# Fitting a nanobody to a tetratricopeptide repeat protein

The target, a tetratricopeptide repeat-containing protein from Actinomycetes: MLTPEFKSGTSSDEGRTLLPSLAAQLTGDPDTARDGFERVFKARKGTHSGDVADVLLGNLLIQSGDPAAALEPLSYTRGRCDGTFAGYAAHLEWHVLIGQDEKERASKVLQ

The starting binder, a nanobody: QVQLVESGGGLVQAGGSLRLSCAASRSITIPYNMGWYRQAPGKQRELVADIYSDGRTIYADSVKGRFTIARDNAKNTAYLQMNSLKPEDTAVYYCNALFPDYSRRDLWGQGTQVTVSS

A model of the two together, with the target as the first chain:
């Protein structure tokens, strides 16, 4: 019996919506993955599924060597007052800013 | 407080053109993005176009080839040129921008009505 959400394909709307982009990422097509995550984020802005797409976009941009571009999606998700991913987004945003030697901005992100 | 001031809407015949403007007043920072969403009565708000500070753009499929977004960072203003307008483009158009300070939410304009008559 599959019990962990991470081990099974959940039938949640965001899982199904994001699956093509996740598959592109896993098969080494980050440009397609980026386009897909961006489309879901923009289409679902202000919702939980938009936040999931936004965090995945930020993480993809860091991993693919474009961390400066990650600042926008991460800043948006951090700024949501009740967002499940706000702390995770803040941590990623902090990491990017530290890498850019933006110490003052980095410290403000964690406050 | 930073405000997004929208202008340029109105009534136009199908096949016509309009240009929307969105200016960020009282801001000394360049926003990460400026763009437009639209909402027709009874429908969900949908993306129209967005432009990032580095010039990269995103368009909804329904407007590609007809709409062009541009920004003037010196004026903190974005422009949406809408050509070959169709009745289905009728909606309230909302400007949206996210600024790099640690504001918790993006900003939205008050909305401007675009009506395309057949």

The site is mostly helical and rich in charge. The binder's CDR2 and nearby framework face target E38, R39 and K42. Its CDR3 reaches target K45 and Y76, while CDR1 lies against target L71 and E72. Residues are numbered sequentially along each chain, not by an antibody scheme.

All structures and outcomes here are computed predictions, untested by experiment. Each design makes one or more swaps in the working design, meaning the best one so far.

## The loops across the site

How does R105I/D106E, in CDR3, affect the favourability of binding? It is predicted to fall steeply, so the starting design stays. Binder D106 forms a salt bridge with target K45 and rests against target Y76, while binder R105 only grazes target G79. The variant cannot be placed reliably. Lengthening the acid may upset the bridge, but either swap could be responsible.

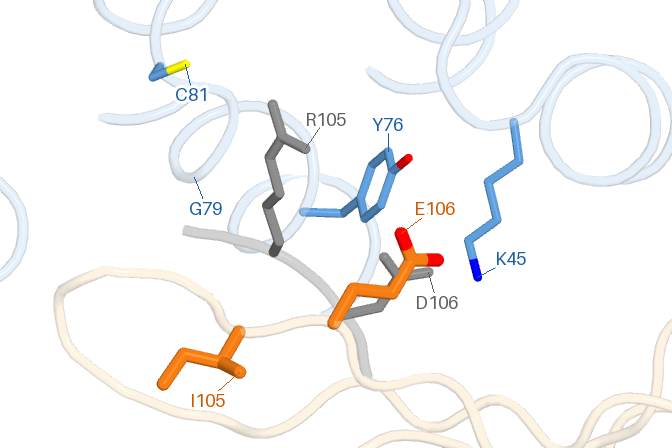
R105I/D106E on the earlier pose, with old side chains in gray, new ones in orange, and target K45, Y76, G79 and C81 in blue. Only one of the repeated predictions is pictured each time, with dashes for its possible hydrogen bonds; the description keeps to bonds found in a majority of the models.

What happens to binding with R56Q/Y59W, in CDR2? It likely goes down. Binder R56 pairs with target E38, despite lying near the positive target R34, and binder Y59 brushes target R39. No dependable pose emerges. Glutamine gives up the charge and tryptophan adds bulk, and their effects cannot be separated.

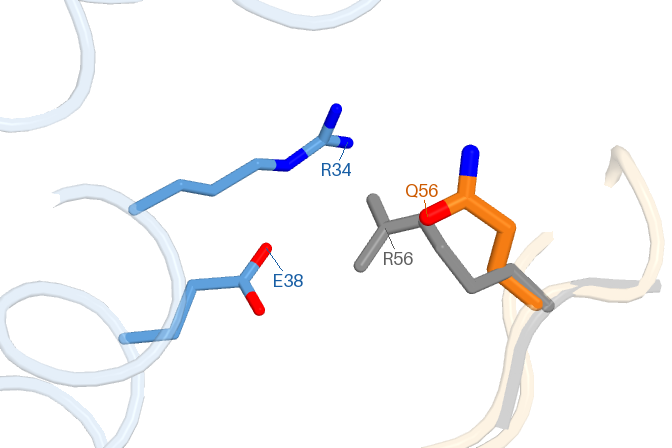
R56Q on the earlier pose, beside target R34 and E38.

Does Y32S/Y59K bind less well than the working design? Yes, the prediction is weaker binding. Binder Y32, in CDR1, lies against target L71 and E72 and hydrogen-bonds to target R105. The new pose is uncertain. Serine may be too short for those contacts, and lysine at binder position 59 may also repel target R39.

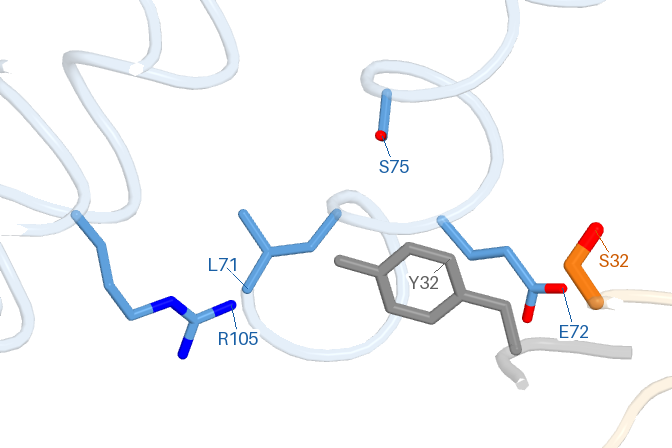
Y32S beside target L71, E72, S75 and R105.

Tighter or looser binding after N33D/S103R? Looser, as modelled. Binder N33, in CDR1, skims target K42, K45 and E72, while binder S103, in CDR3, has no lasting partner. The variant has no clear placement, and such faint original contacts do little to explain the loss.

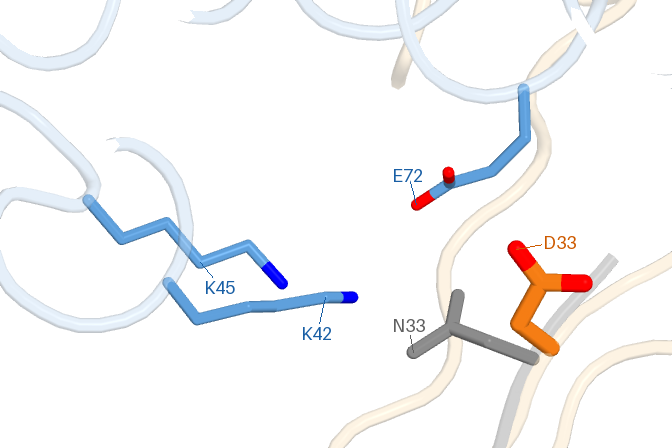
N33D on the earlier pose, near target K42, K45 and E72.

How favourable is binding after D106M? Less favourable, by prediction, so the working design is still the original. Methionine could in principle lean on target Y76, but it has no charge to offer target K45. The missing salt bridge is a plausible cause, though there is no trustworthy pose to confirm it.

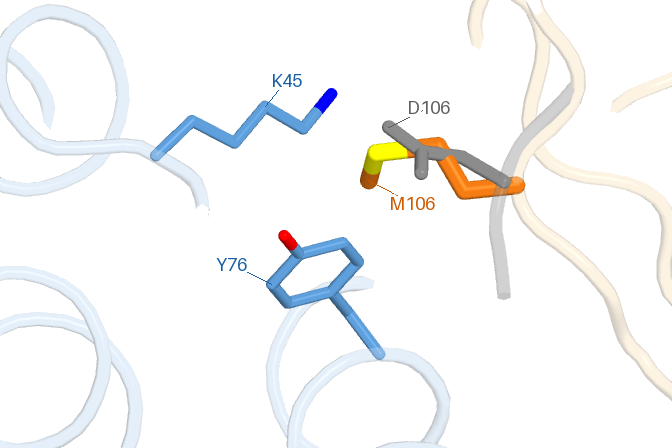
D106M on the earlier pose, with target K45 and Y76.

## Around target E38 and E72

What becomes of binding with Y52K, in CDR2? It likely goes up, and this becomes the working design. Binder Y52 rested on target K42. The lysine instead forms salt bridges with target E38 and E72 and lies along E72. Binder N33 now also meets target E72, and binder R56 settles against target R34.

A long, positive side chain suits a spot between glutamates. The new bridges presumably outweigh the like charges now close together: binder K52 with target K42, and binder D50 with target E72.

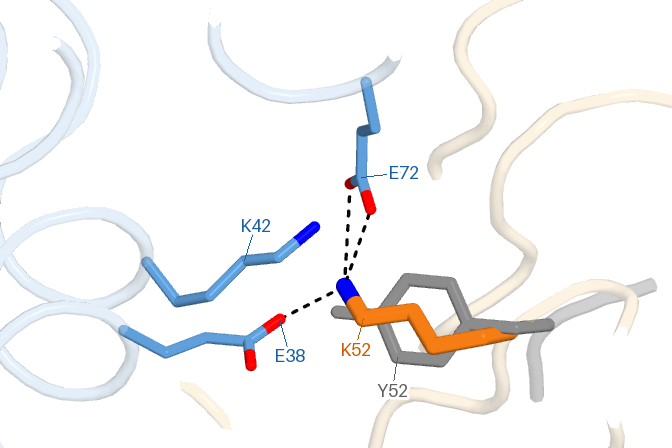
Y52K among target E38, K42 and E72.

Does Y32S/P100L bind less well than this new working design? Yes, it is expected to bind far less well, and its position on the target is unresolved. Serine removes the ring that covers target L71 and E72. Binder P100 hardly reaches target R105, but proline may hold CDR3 in shape, so both swaps are suspects.

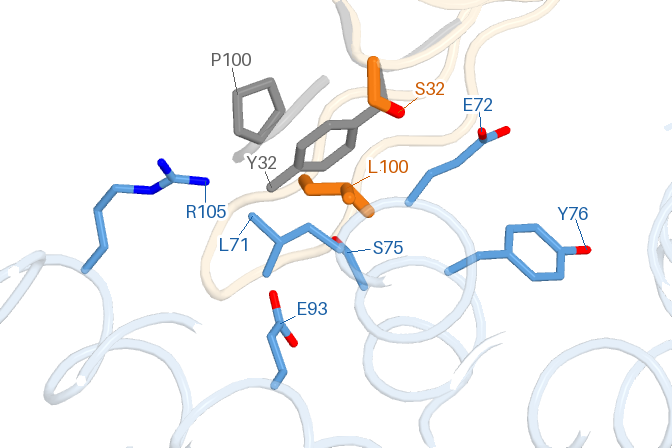
Y32S/P100L on the earlier pose, with target residues including L71, E72 and R105.

Is binding tighter or looser after R56Y? Looser, according to the prediction. Binder R56 bridged to target E38 and leaned on target R34. The nanobody now adopts a different pose, with the tyrosine against target R44. In this sequence, the arginine may help keep CDR2 in place.

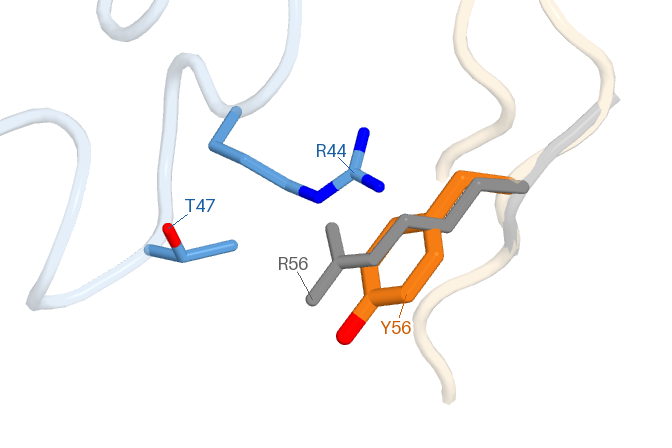
R56Y near target R44 and T47, with the old binder laid onto the new pose.

How does Y32A affect the favourability of binding? It drops sharply in the prediction, leaving no convincing pose. Alanine has neither the ring that lies on target L71 and E72 nor a hydroxyl to offer target R105. As a lone swap, it points to the tyrosine itself as important.

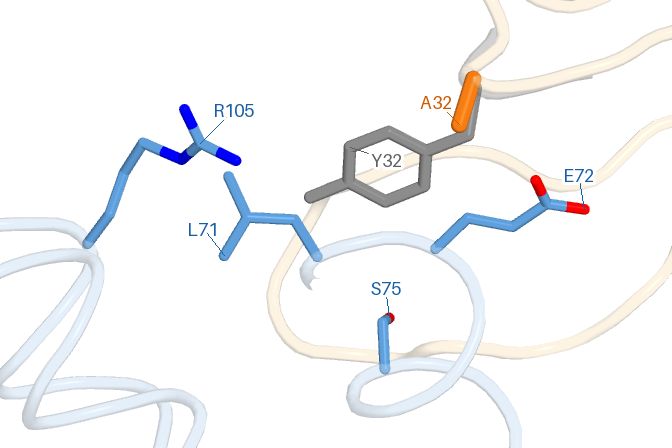
Y32A on the earlier pose, facing target L71, E72, S75 and R105.

## The CDR3 and CDR2 flanks

What happens to binding in the D106N variant? It likely falls a long way, and the binder finds no settled position. Asparagine is nearly the shape of aspartate but neutral, which suggests that the negative charge facing target K45 matters, beyond any fit against target Y76.

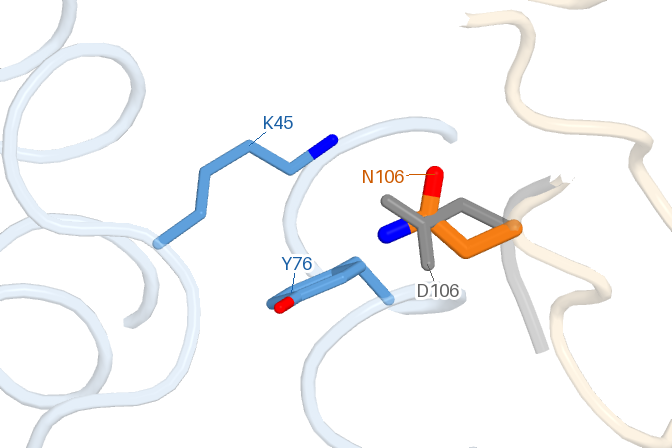
D106N on the earlier pose, beside target K45 and Y76.

Does D106Q bind less well than the working design? Yes, far less well as computed, with no reliable pose. Glutamine can hydrogen-bond, but it cannot form a salt bridge with target K45, and its extra length may fit poorly beside target Y76.

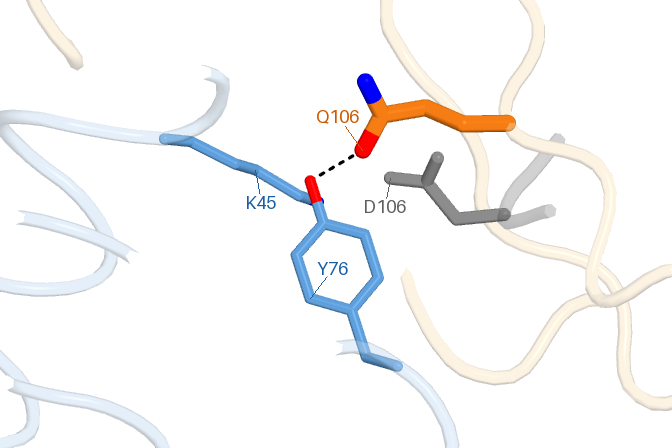
D106Q with target K45 and Y76.

Tighter or looser after R56Y/R104Y? Tighter, by prediction, and both swaps join Y52K in the working design. The pose shifts. Binder Y56 gives up the arginine's salt bridge, lies against target R34 and E38, and hydrogen-bonds to the backbone of target D35. Binder D54 gains a salt bridge with target R34. In CDR3, where R104 had no consistent partner in the previous working design, Y104 rests on target R78 and G79.

Since R56Y alone was a setback, R104Y makes the difference here, perhaps by steadying a pose that suits binder Y56. Whether R104Y would help alone is untested.

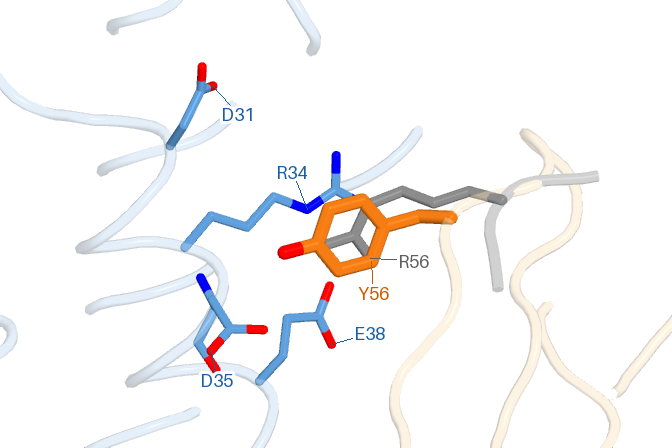
R56Y beside target D31, R34, D35 and E38.

How favourable is binding after P100Y, in CDR3? Much less so, as modelled. The proline only brushed target R105, whereas the tyrosine presses on target S75, and binder Y104 picks up target Y76. But the pose shifts: binder Y32 loses target L71 and its hydrogen bond to target R105, and framework Y37 loses target K45. The contacts gained seem to be worth less than those displaced.

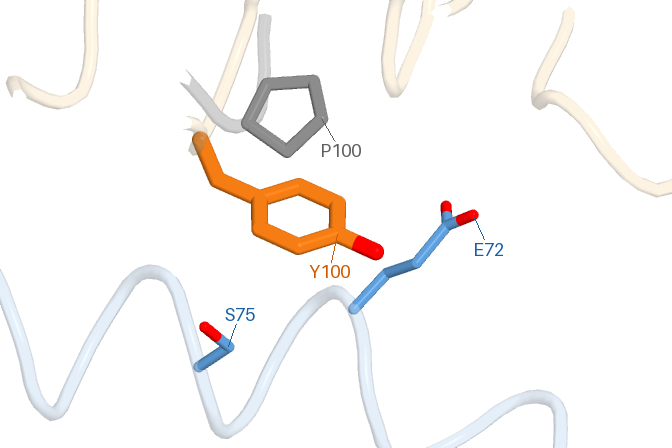
P100Y near target E72 and S75, with the old binder laid onto the new pose.

What happens to binding with K52N/D54E, in CDR2? It likely drops steeply, and no pose is well supported. Asparagine cannot keep binder K52's salt bridges to target E38 and E72. Glutamate keeps binder D54's charge, but its longer reach could disturb the pairing with target R34 or approach the negative target D66. Neither swap can be singled out.

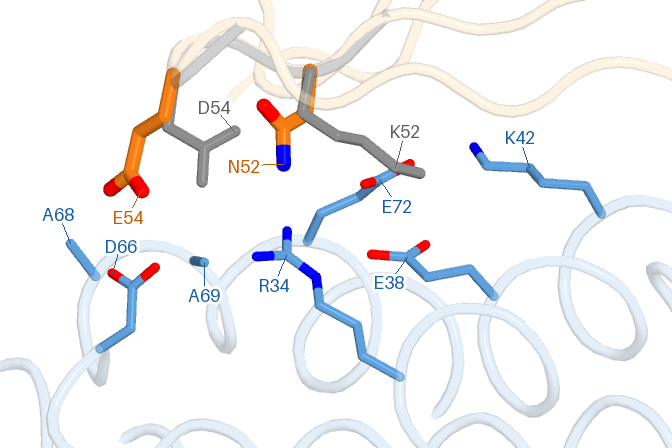
K52N/D54E on the earlier pose, with target residues including R34, E38, D66 and E72.

## The helix bearing target L71, E72 and Y76

Does Y32A/L98Y bind less well than the working design? Yes, predicted binding is far weaker, and the placement is doubtful. Binder L98, in CDR3, nestles against target E72 and Y76, on the helix that binder Y32 also touches. Y32A was already costly in an earlier working design, so this pair says little about L98Y itself.

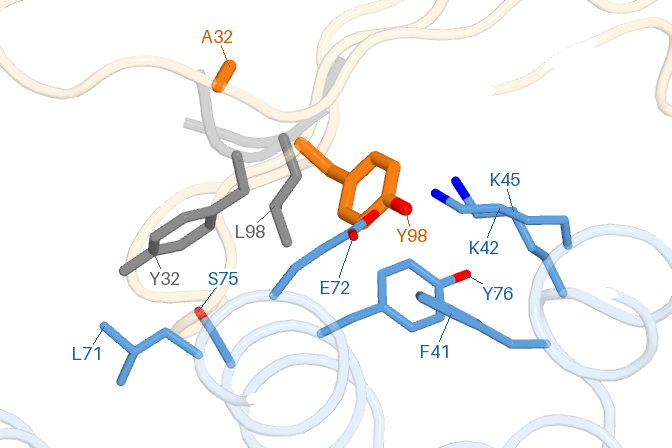
Y32A/L98Y on the earlier pose, with target residues including L71, E72 and Y76.

Is binding tighter or looser with Y32K? Much looser in the prediction, with no firm pose. Lysine could in principle pair with target E72, but it lacks a flat face for target L71 and may repel target R105. As with serine and alanine, losing the ring and its hydrogen bond is the simplest reading.

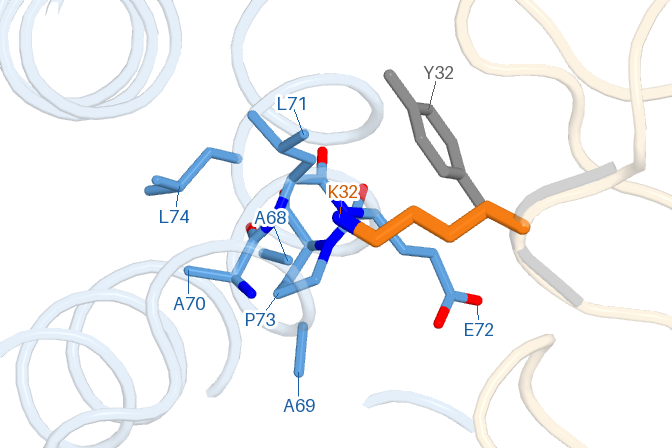
Y32K on the earlier pose, along target A68 to L74.

How does L98Y alone affect the favourability of binding? It is computed to fall sharply, even with binder Y32 in place. No credible pose shows why, but the space that leucine fills against target E72 and Y76 may not admit a longer, rigid side chain with a polar tip.

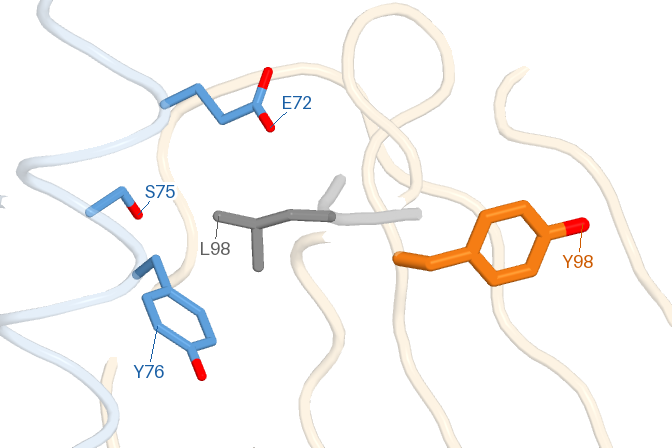
L98Y beside target E72, S75 and Y76.

What becomes of binding with N33L, in CDR1? It likely goes far down, and the complex is poorly defined. Binder N33 sits against target E72. Leucine is similar in size but cannot hydrogen-bond through its side chain, so it may shield that charge from water without compensation.

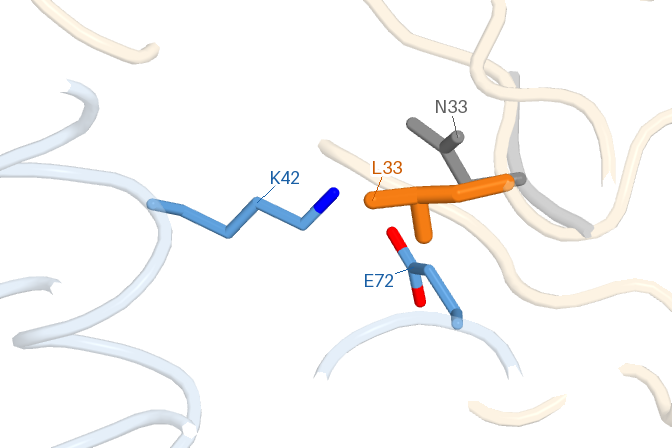
N33L on the earlier pose, near target K42 and E72.

Does N33I bind less well than the working design? Yes, it is expected to bind much less well, again without a secure pose. Isoleucine branches differently from leucine yet fares similarly, which suggests that the trouble is replacing a polar amide with hydrocarbon beside target E72.

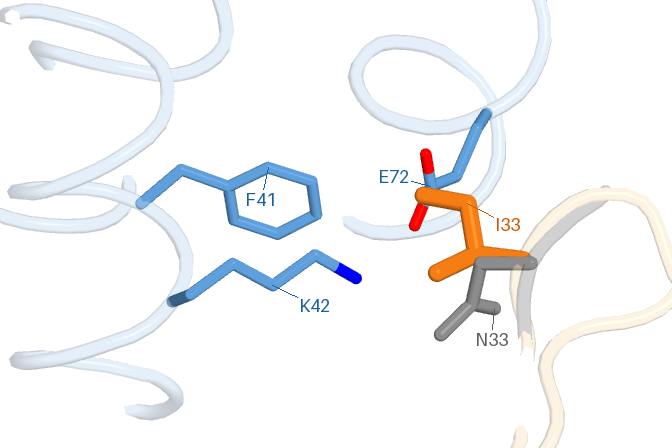
N33I on the earlier pose, near target F41, K42 and E72.

## The whole interface

The best design overall carries Y52K/R56Y/R104Y: QVQLVESGGGLVQAGGSLRLSCAASRSITIPYNMGWYRQAPGKQRELVADIKSDGYTIYADSVKGRFTIARDNAKNTAYLQMNSLKPEDTAVYYCNALFPDYSYRDLWGQGTQVTVSS

It is predicted to bind far better than the start, with moderate confidence in the modelled interface.

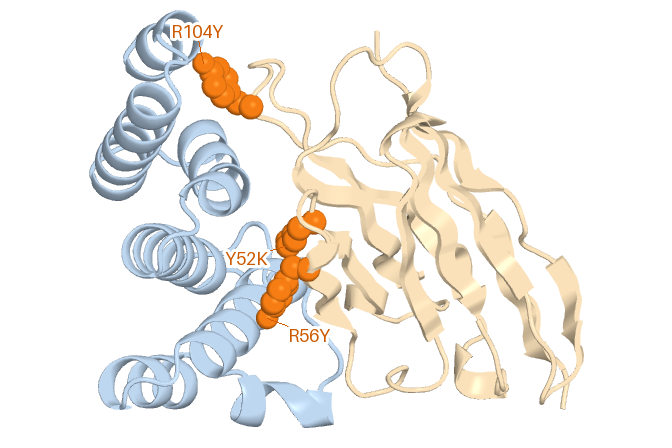
The final complex, with the target in pale blue, the binder in pale orange and the Y52K/R56Y/R104Y side chains as orange spheres.

The predictions favor well-placed charges: a lysine at binder position 52 between target E38 and E72, and an aspartate at 106 against target K45. Binder D50, D54 and D61 also pair with target K42, R34 and R39, respectively, though no swap tests any of them alone.

Along the helix bearing target E72, they favor a tyrosine at binder position 32, a small polar asparagine at 33 and a leucine at 98. On the flanks, they favor tyrosines at binder positions 56 and 104 together, the first against target R34 and E38 and the second against target R78 and G79.

They argue against neutralising binder D106, removing the ring at 32, putting a branched hydrocarbon at 33, or introducing tyrosine at 56 without its companion at 104. Tyrosine is also disfavored at 98 and 100. On this target, an added ring appears to help only where it leaves the central contacts intact.